Engineer: What is the target?

Analyst: It is the bacterial AmmeMemoRadiSam system protein A, or possibly one domain of it. The site combines exposed strand edges with neighbouring loops and helices.

Engineer: The target sequence is MKNFDLTENEKSLLLRIARRAIEGGDLKELTSLLTDNLKAKSGVFVTLKTGGEQLRGCIGNFNFNTQIYQNVYDMAKEAAFNDPRFIPLNDSELQNVKIEISVLTPFEKIDNFDDIEIGKHGLYFIKGPYRGVLLPQVAVEHNMDKKGFLEAVSMKAGLPSDAYKTGADIFTFSALVFGE

The starting 65-residue minibinder is MTKEELFEKYSPKLMRKNPNGNGPAILGEDGSIIAWVEDKEELEKLRKAKTPEELEKVLKEMVGE

The two are predicted to dock like this:
Amino acid sequence: MKNFDLTENEKSLLLRIARRAIEGGDLKELTSLLTDNLKAKSGVFVTLKTGGEQLRGCIGNFNFNTQIYQNVYDMAKEAAFNDPRFIPLNDSELQNVKIEISVLTPFEKIDNFDDIEIGKHGLYFIKGPYRGVLLPQVAVEHNMDKKGFLEAVSMKAGLPSDAYKTGADIFTFSALVFGE
Amino acid sequence: MTKEELFEKYSPKLMRKNPNGNGPAILGEDGSIIAWVEDKEELEKLRKAKTPEELEKVLKEMVGE
């Protein structure tokens, strides 16, 4: 019902769920605390970092058929144990790993580039078989305007920077990001 | 070349390999989706690659090179 606005208690519970997942635990004692917002369906990403800011794993999905709390649990396990860039997380790392969660809105096709809001939206680019996805923070971190953001997603798909101008479907989505 | 750099190098071809975006997605340090890896056997081969050279061999197989 409330679009991507979680209370601080709801954010904290999701972080506890992700922590339980990487520790190998279940959710039994936490299920009584779930709210309707956490039972809503959305895509999520779970990011694990060590040493302050160093990537340790980041896996997610755009699965809008799975409840947020369950998706967080599942993606935390994927990020910890199945990210192919890293060895599986071990028990000695648990105290030093930090968890960040991104809760996503569904993809929404746009017909007008003016509808892109830098700082709010990520982009999903489709042109024939070519695909590119950039999360919302990319444009802010690289000081991109809308044109620059569209050029970047075109190039991520493996196409020239102007590929977005014709024959492409462009979708927006947003992310609510919070962490430990 | 690091493992992350290799994943980024092959990302456009990996993304074309799974055009429907099914399965878990790997998020790169640059904020892009690097790949959708739906096939558990492929994921296991990627995880077992210990050196960048081994990883590139697996990536080439996955994208048909």

How certain are the answers?

Analyst: Structures and binding effects alike are computed rather than measured, so they may be mistaken. Mutated positions belong to the binder, and their partners to the target unless I say otherwise. Each mutant is built on the running best and compared with it.

Engineer: Glu4, in the first helix, forms a salt bridge with Arg85. Is predicted binding enhanced by Glu4Gln?

Analyst: No, essentially unaltered, so the starting design stays. Gln4 still rests against Arg85, which suggests the charge pairing adds little.

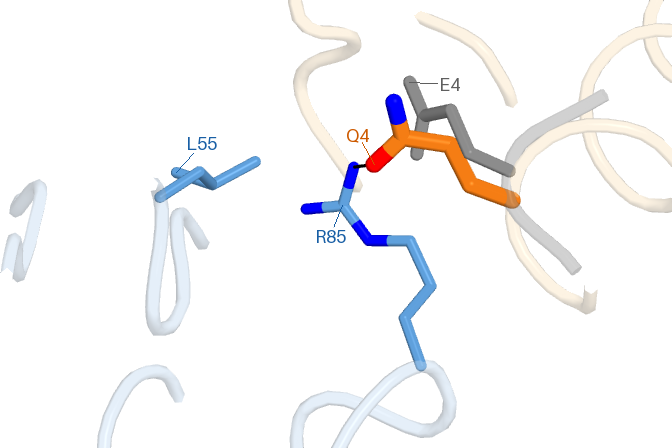
Glu4Gln beside Leu55 and Arg85, with the old side chain gray, the new one orange and target residues blue. These views use one predicted model apiece and draw its polar contacts as dashes; only those that persist from model to model count as bonds in the text.

Engineer: Ile26, in the first strand, lies against Ile59, Pro84 and Arg85. In which direction does Ile26Glu push predicted binding?

Analyst: Steeply downward, with no reliable placement of the binder. A carboxylate probably cannot afford to shed its water against this largely nonpolar patch, even near an arginine.

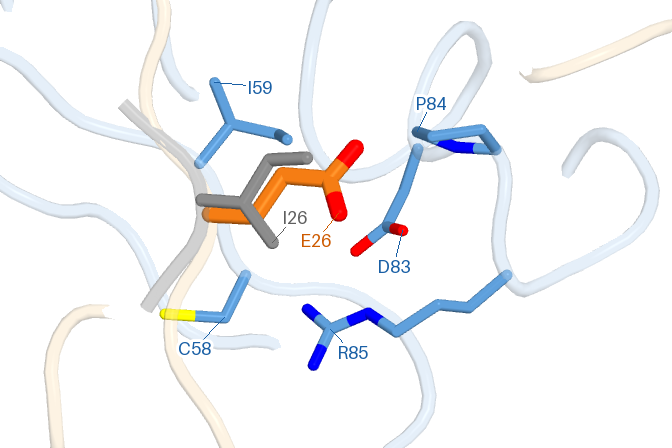
Ile26Glu with Ile59, Pro84 and Arg85.

Engineer: Ala25 touches Phe45 and pairs its backbone with Gly60. Claim: Ala25Lys and the running best are predicted to bind about equally. True or false?

Analyst: False; the mutant is predicted to bind worse. Both contacts survive and binder Asn20 gains a hydrogen bond to Arg131, so contacts don't explain it. Lysine may be too long for this spot.

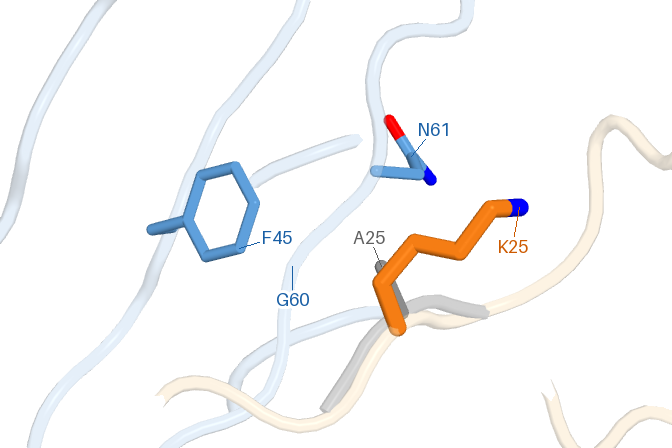
Ala25Lys with Phe45, Gly60 and Asn61.

Engineer: The loop residues Pro19 and Gly31 make backbone hydrogen bonds to Arg131 and Leu135, respectively. Does Pro19Trp with Gly31Trp enhance modelled binding?

Analyst: No, it is diminished. Trp19 reaches Phe107, Tyr124 and Arg131, while Trp31 keeps the backbone bond and adds Gln137 and Glu141. Bulky rings might strain these loops despite the extra contacts, but neither mutation can be singled out.

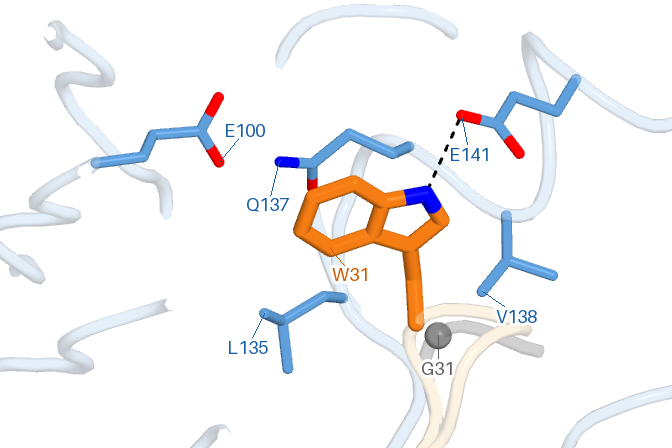
Gly31Trp with Leu135, Gln137, Val138 and Glu141.

Engineer: Ser32 sits in a loop against Lys156. Which way does Ser32Thr move predicted binding?

Analyst: Downward. Thr32 meets Leu134 and Val138 instead, and binder Gly31 and Ile33 lose their backbone bonds to Leu135 and Val133. The extra methyl seems to nudge the loop out of alignment.

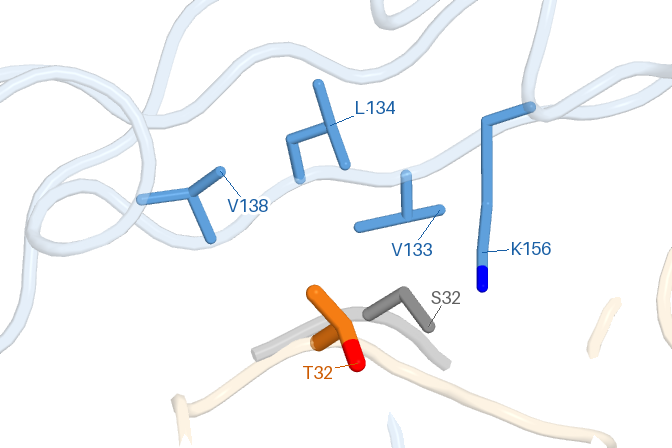
Ser32Thr with Leu134, Val138 and Lys156.

Engineer: Phe7, in the first helix, covers Pro84 and Arg85. True or false: Phe7Glu leaves predicted binding about the same.

Analyst: False; it is predicted to bind far worse, and no dependable arrangement emerges. An aromatic face suits a proline ring and an arginine side chain, and glutamate presumably cannot replace that cover.

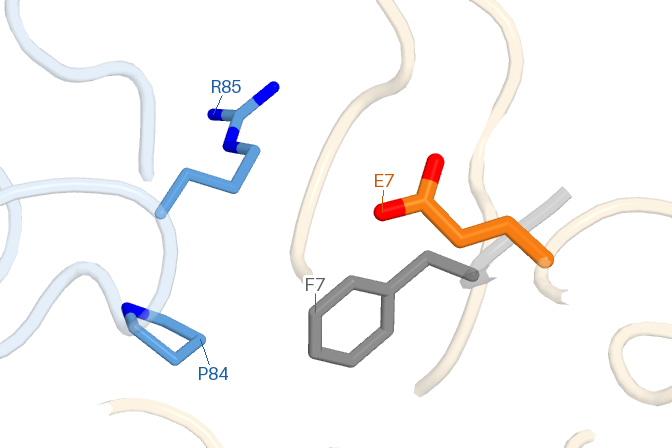
Phe7Glu with Pro84 and Arg85.

Engineer: Back at Ser32, beside Lys156, is predicted binding enhanced by Ser32Phe?

Analyst: No, diminished. The ring contacts Leu134, Val138 and Lys156, but binder Ile33 again loses its backbone bond to Val133. As with threonine, added bulk appears to disturb the pairing next door.

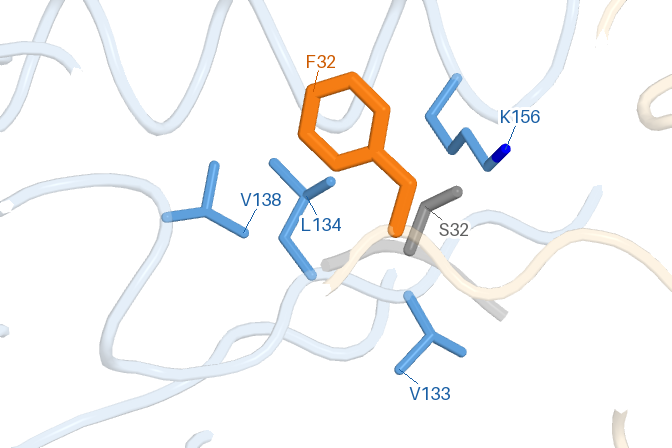
Ser32Phe with Val133, Leu134, Val138 and Lys156.

Engineer: Gly21, in a loop, has no lasting contact with the target. Where does Gly21Pro send predicted binding?

Analyst: Upward, making this the running best. Pro21 meets Phe107 and forms a backbone hydrogen bond with Phe62, while binder Pro19 settles against Arg131. Proline restricts the backbone, so it plausibly holds the loop in a shape that fits.

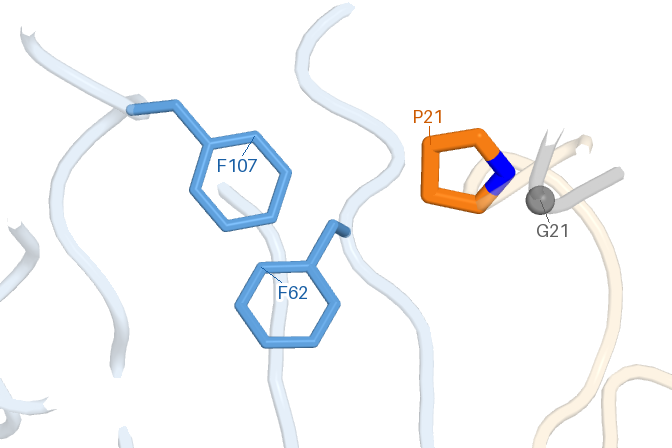
Gly21Pro with Phe62 and Phe107.

Engineer: Pro24, in the first strand, only grazes Ile59 and Gly60. Claim: Pro24Ile makes little difference to predicted binding.

Analyst: False; it is predicted to bind better and is carried forward. Ile24 is just as peripheral, but binder Trp36 gains Tyr124, and binder Lys40 and Arg47 hydrogen-bond to Asn82 and Phe81. Isoleucine suits strands better than proline, so the benefit may come through the binder's own shape.

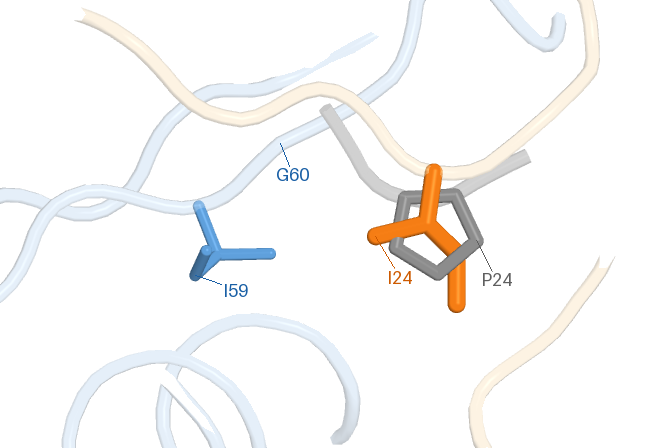
Pro24Ile with Ile59 and Gly60.

Engineer: Glu29, in a loop, leans on Leu55, and Leu46, in the second helix, on Pro84. Is predicted binding enhanced by Glu29Asp with Leu46Arg?

Analyst: No, greatly diminished. The shorter Asp29 hardly reaches Leu55, while Arg46 stays against Pro84. Thinner packing or a charge at a nonpolar patch could be responsible; the pair leaves that open.

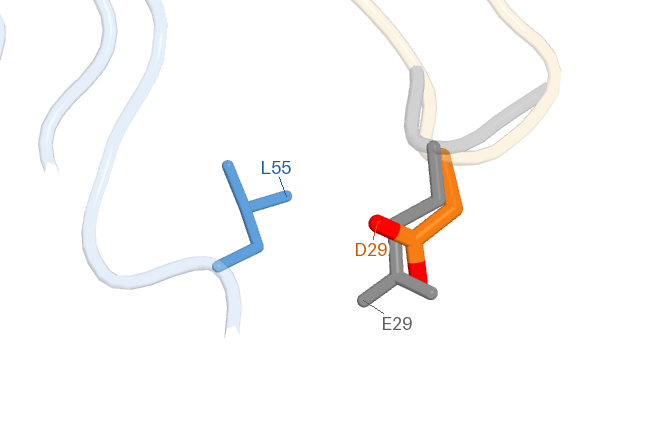
Glu29Asp with Leu55.

Engineer: The loop residue Gly28 just brushes Arg85. In which direction does Gly28Arg push modelled binding?

Analyst: Downward. Arg28 lands near Lys156, which loses its salt bridge to binder Asp30 and its packing with binder Ser32. Repulsion between the positive charges is a likely cause.

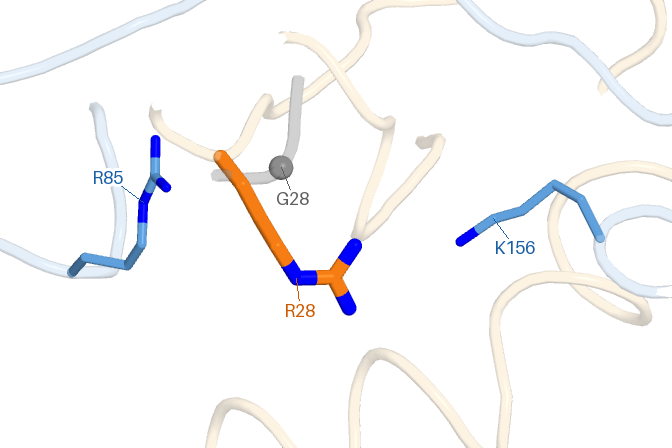
Gly28Arg with Arg85 and Lys156.

Engineer: In the first helix, Pro12 touches Gly158 and Met15 touches Arg131. Claim: Pro12Asn with Met15Glu matches the running best in predicted binding.

Analyst: False; the prediction is worse. Asn12 only skims Met155 and Lys156. Glu15 forms a salt bridge with Lys156, but binder Asp30 loses its own. Trading one bridge for another may not repay the lost packing, though the mutations' effects cannot be separated.

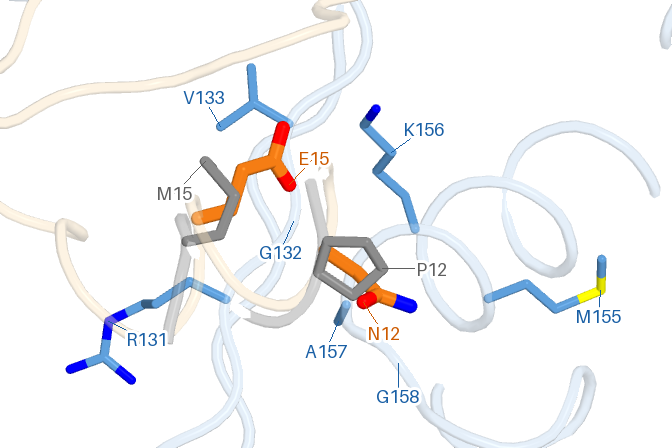
Met15Glu and Pro12Asn with Arg131, Met155, Lys156 and Gly158.

Engineer: Leu27, in the first strand, contacts Phe45, Cys58 and Leu135, and its backbone bonds to Cys58 and Arg85. Does Leu27Asp enhance predicted binding?

Analyst: No, it is diminished. Asp27 retains those contacts except Leu135, and binder Asp30 loses its bridge to Lys156. Placing a charge among nonpolar side chains is probably the cost.

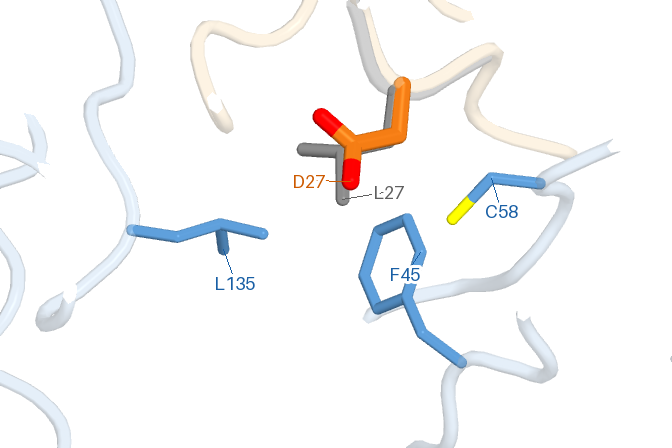
Leu27Asp with Phe45, Cys58 and Leu135.

Engineer: Asp30 makes that salt bridge to Lys156 from a loop. Which way does Asp30Ile push predicted binding?

Analyst: Downward. Ile30 lies against His142 and the bridge is gone. This loop position seems to prefer a polar side chain.

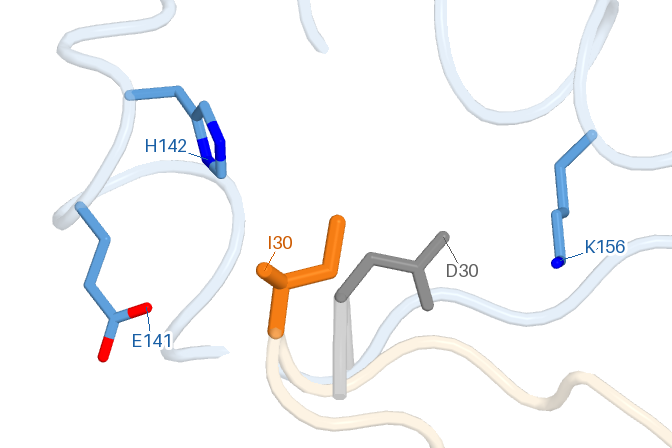
Asp30Ile with Glu141, His142 and Lys156.

Engineer: Lys3, in the first helix, is at the fringe of Pro84 and Arg85, and Gly31 pairs its backbone with Leu135. True or false: Lys3Tyr with Gly31Val leaves predicted binding about equal.

Analyst: False; it is predicted to be far worse. Tyr3 meets Arg85 and Val31 meets Leu135 and Gln137, but the backbone bond disappears, as does binder Asp30's salt bridge. The loop may need glycine's flexibility, although neither replacement of Gly31 appears alone.

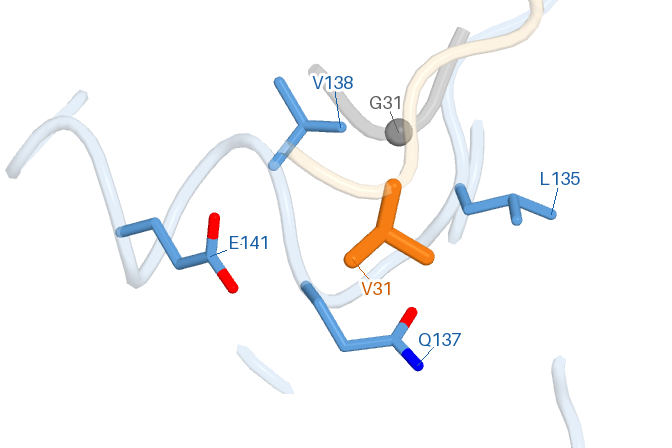
Gly31Val with Leu135 and Gln137.

Engineer: Leu27 contacts Phe45, Cys58 and Leu135, and Trp36, in the second strand, contacts Tyr124, Arg131 and Val133. Is predicted binding enhanced by Leu27Ala with Trp36Phe?

Analyst: Yes, enhanced, and both mutations join the running best. Ala27 keeps Phe45, Cys58 and its backbone bonds, while Phe36 rests on Phe62. Binder Ile33 picks up Leu135 and binder Pro21 picks up Tyr124, although binder Asp30 loses its bridge. Smaller side chains may let neighbours settle in, but neither mutation earns the credit alone. Alanine gives up the same Leu135 contact as aspartate, which fits charge being aspartate's problem.

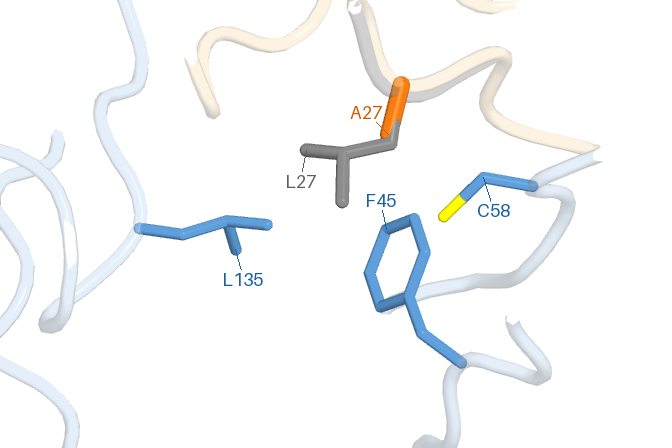
Leu27Ala with Phe45, Cys58 and Leu135.

Engineer: Pro12 now touches Ala157 and Gly158, while Ala25 still meets Phe45 and pairs with Gly60. Where does Pro12Ala with Ala25Leu send predicted binding?

Analyst: Far downward. Ala12 keeps only Ala157. Leu25 spreads onto Gly60, Asn61 and Phe62, and binder Pro21 loses its hold on Phe62. Crowding at position 25 would fit the lysine result, but the other mutation may contribute.

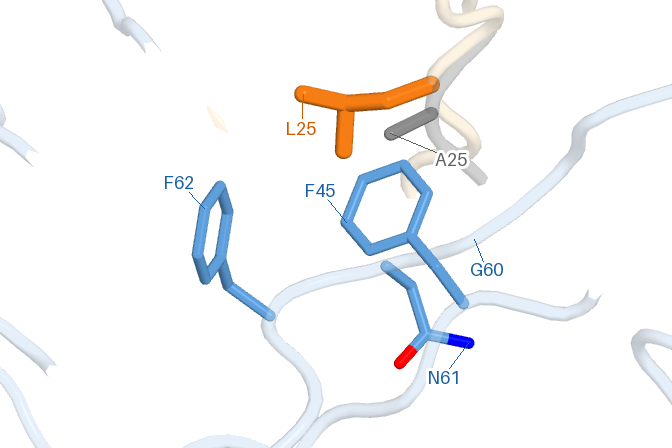
Ala25Leu with Phe45, Gly60, Asn61 and Phe62.

Engineer: The loop residue Asn22 lightly touches Asn61, Phe62 and Asn63, and Ser32 now hydrogen-bonds to Lys156. Claim: Asn22Tyr with Ser32Leu is predicted to bind about as well as the running best.

Analyst: False; it is predicted to bind far worse. Tyr22 lies against Phe62, and Leu32 exchanges Lys156 for Val138. That agrees with position 32 disliking bulk, though tyrosine's share is unknown.

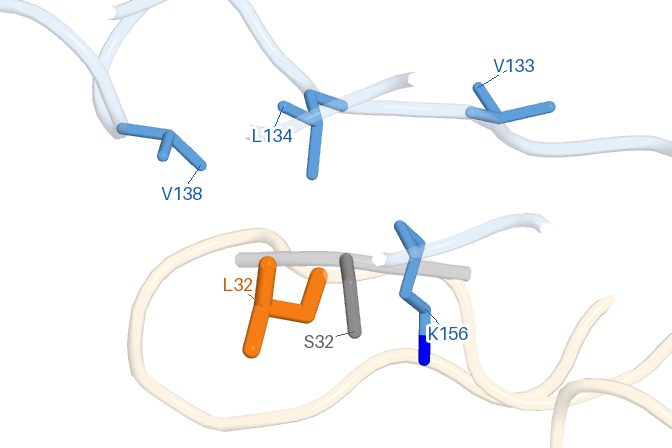
Ser32Leu with Leu134, Val138 and Lys156.

Engineer: Which design comes out best overall?

Analyst: The one carrying Gly21Pro, Pro24Ile, Leu27Ala and Trp36Phe. It is predicted to bind far better than the start, with a confidently modelled interface. Its sequence is MTKEELFEKYSPKLMRKNPNPNGIAIAGEDGSIIAFVEDKEELEKLRKAKTPEELEKVLKEMVGE

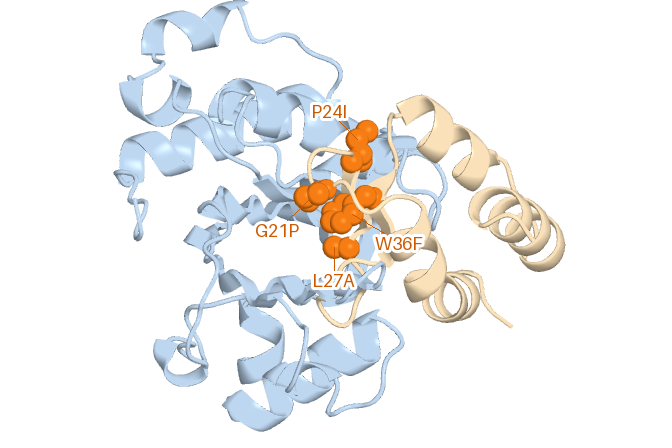
The final complex, with the target pale blue, the binder pale orange and side chains that differ from the start as orange spheres.

Engineer: So what does this target want from a binder?

Analyst: The predictions favor backbone pairing along its exposed edges: binder positions 21, 25 and 27 with target Phe62, Gly60 and Cys58, and binder positions 31 and 33 with target Leu135 and Val133. They also favor nonpolar cover for target Pro84, from the binder's Phe7 and Ile26.

Within the binder, they favor a rigid proline at 21, a strand-friendly isoleucine at 24, small residues at 25 and 32, and probably glycine at 31. Alanine at 27 with phenylalanine at 36 does well as a pair. Salt bridges seem less important: the one from Glu4 is dispensable, and the best design keeps Asp30 without its bridge.

They argue against acidic side chains at 7, 26 and 27, arginine at 28 near target Lys156, isoleucine at 30, and bulk that adds contacts at the expense of backbone pairing.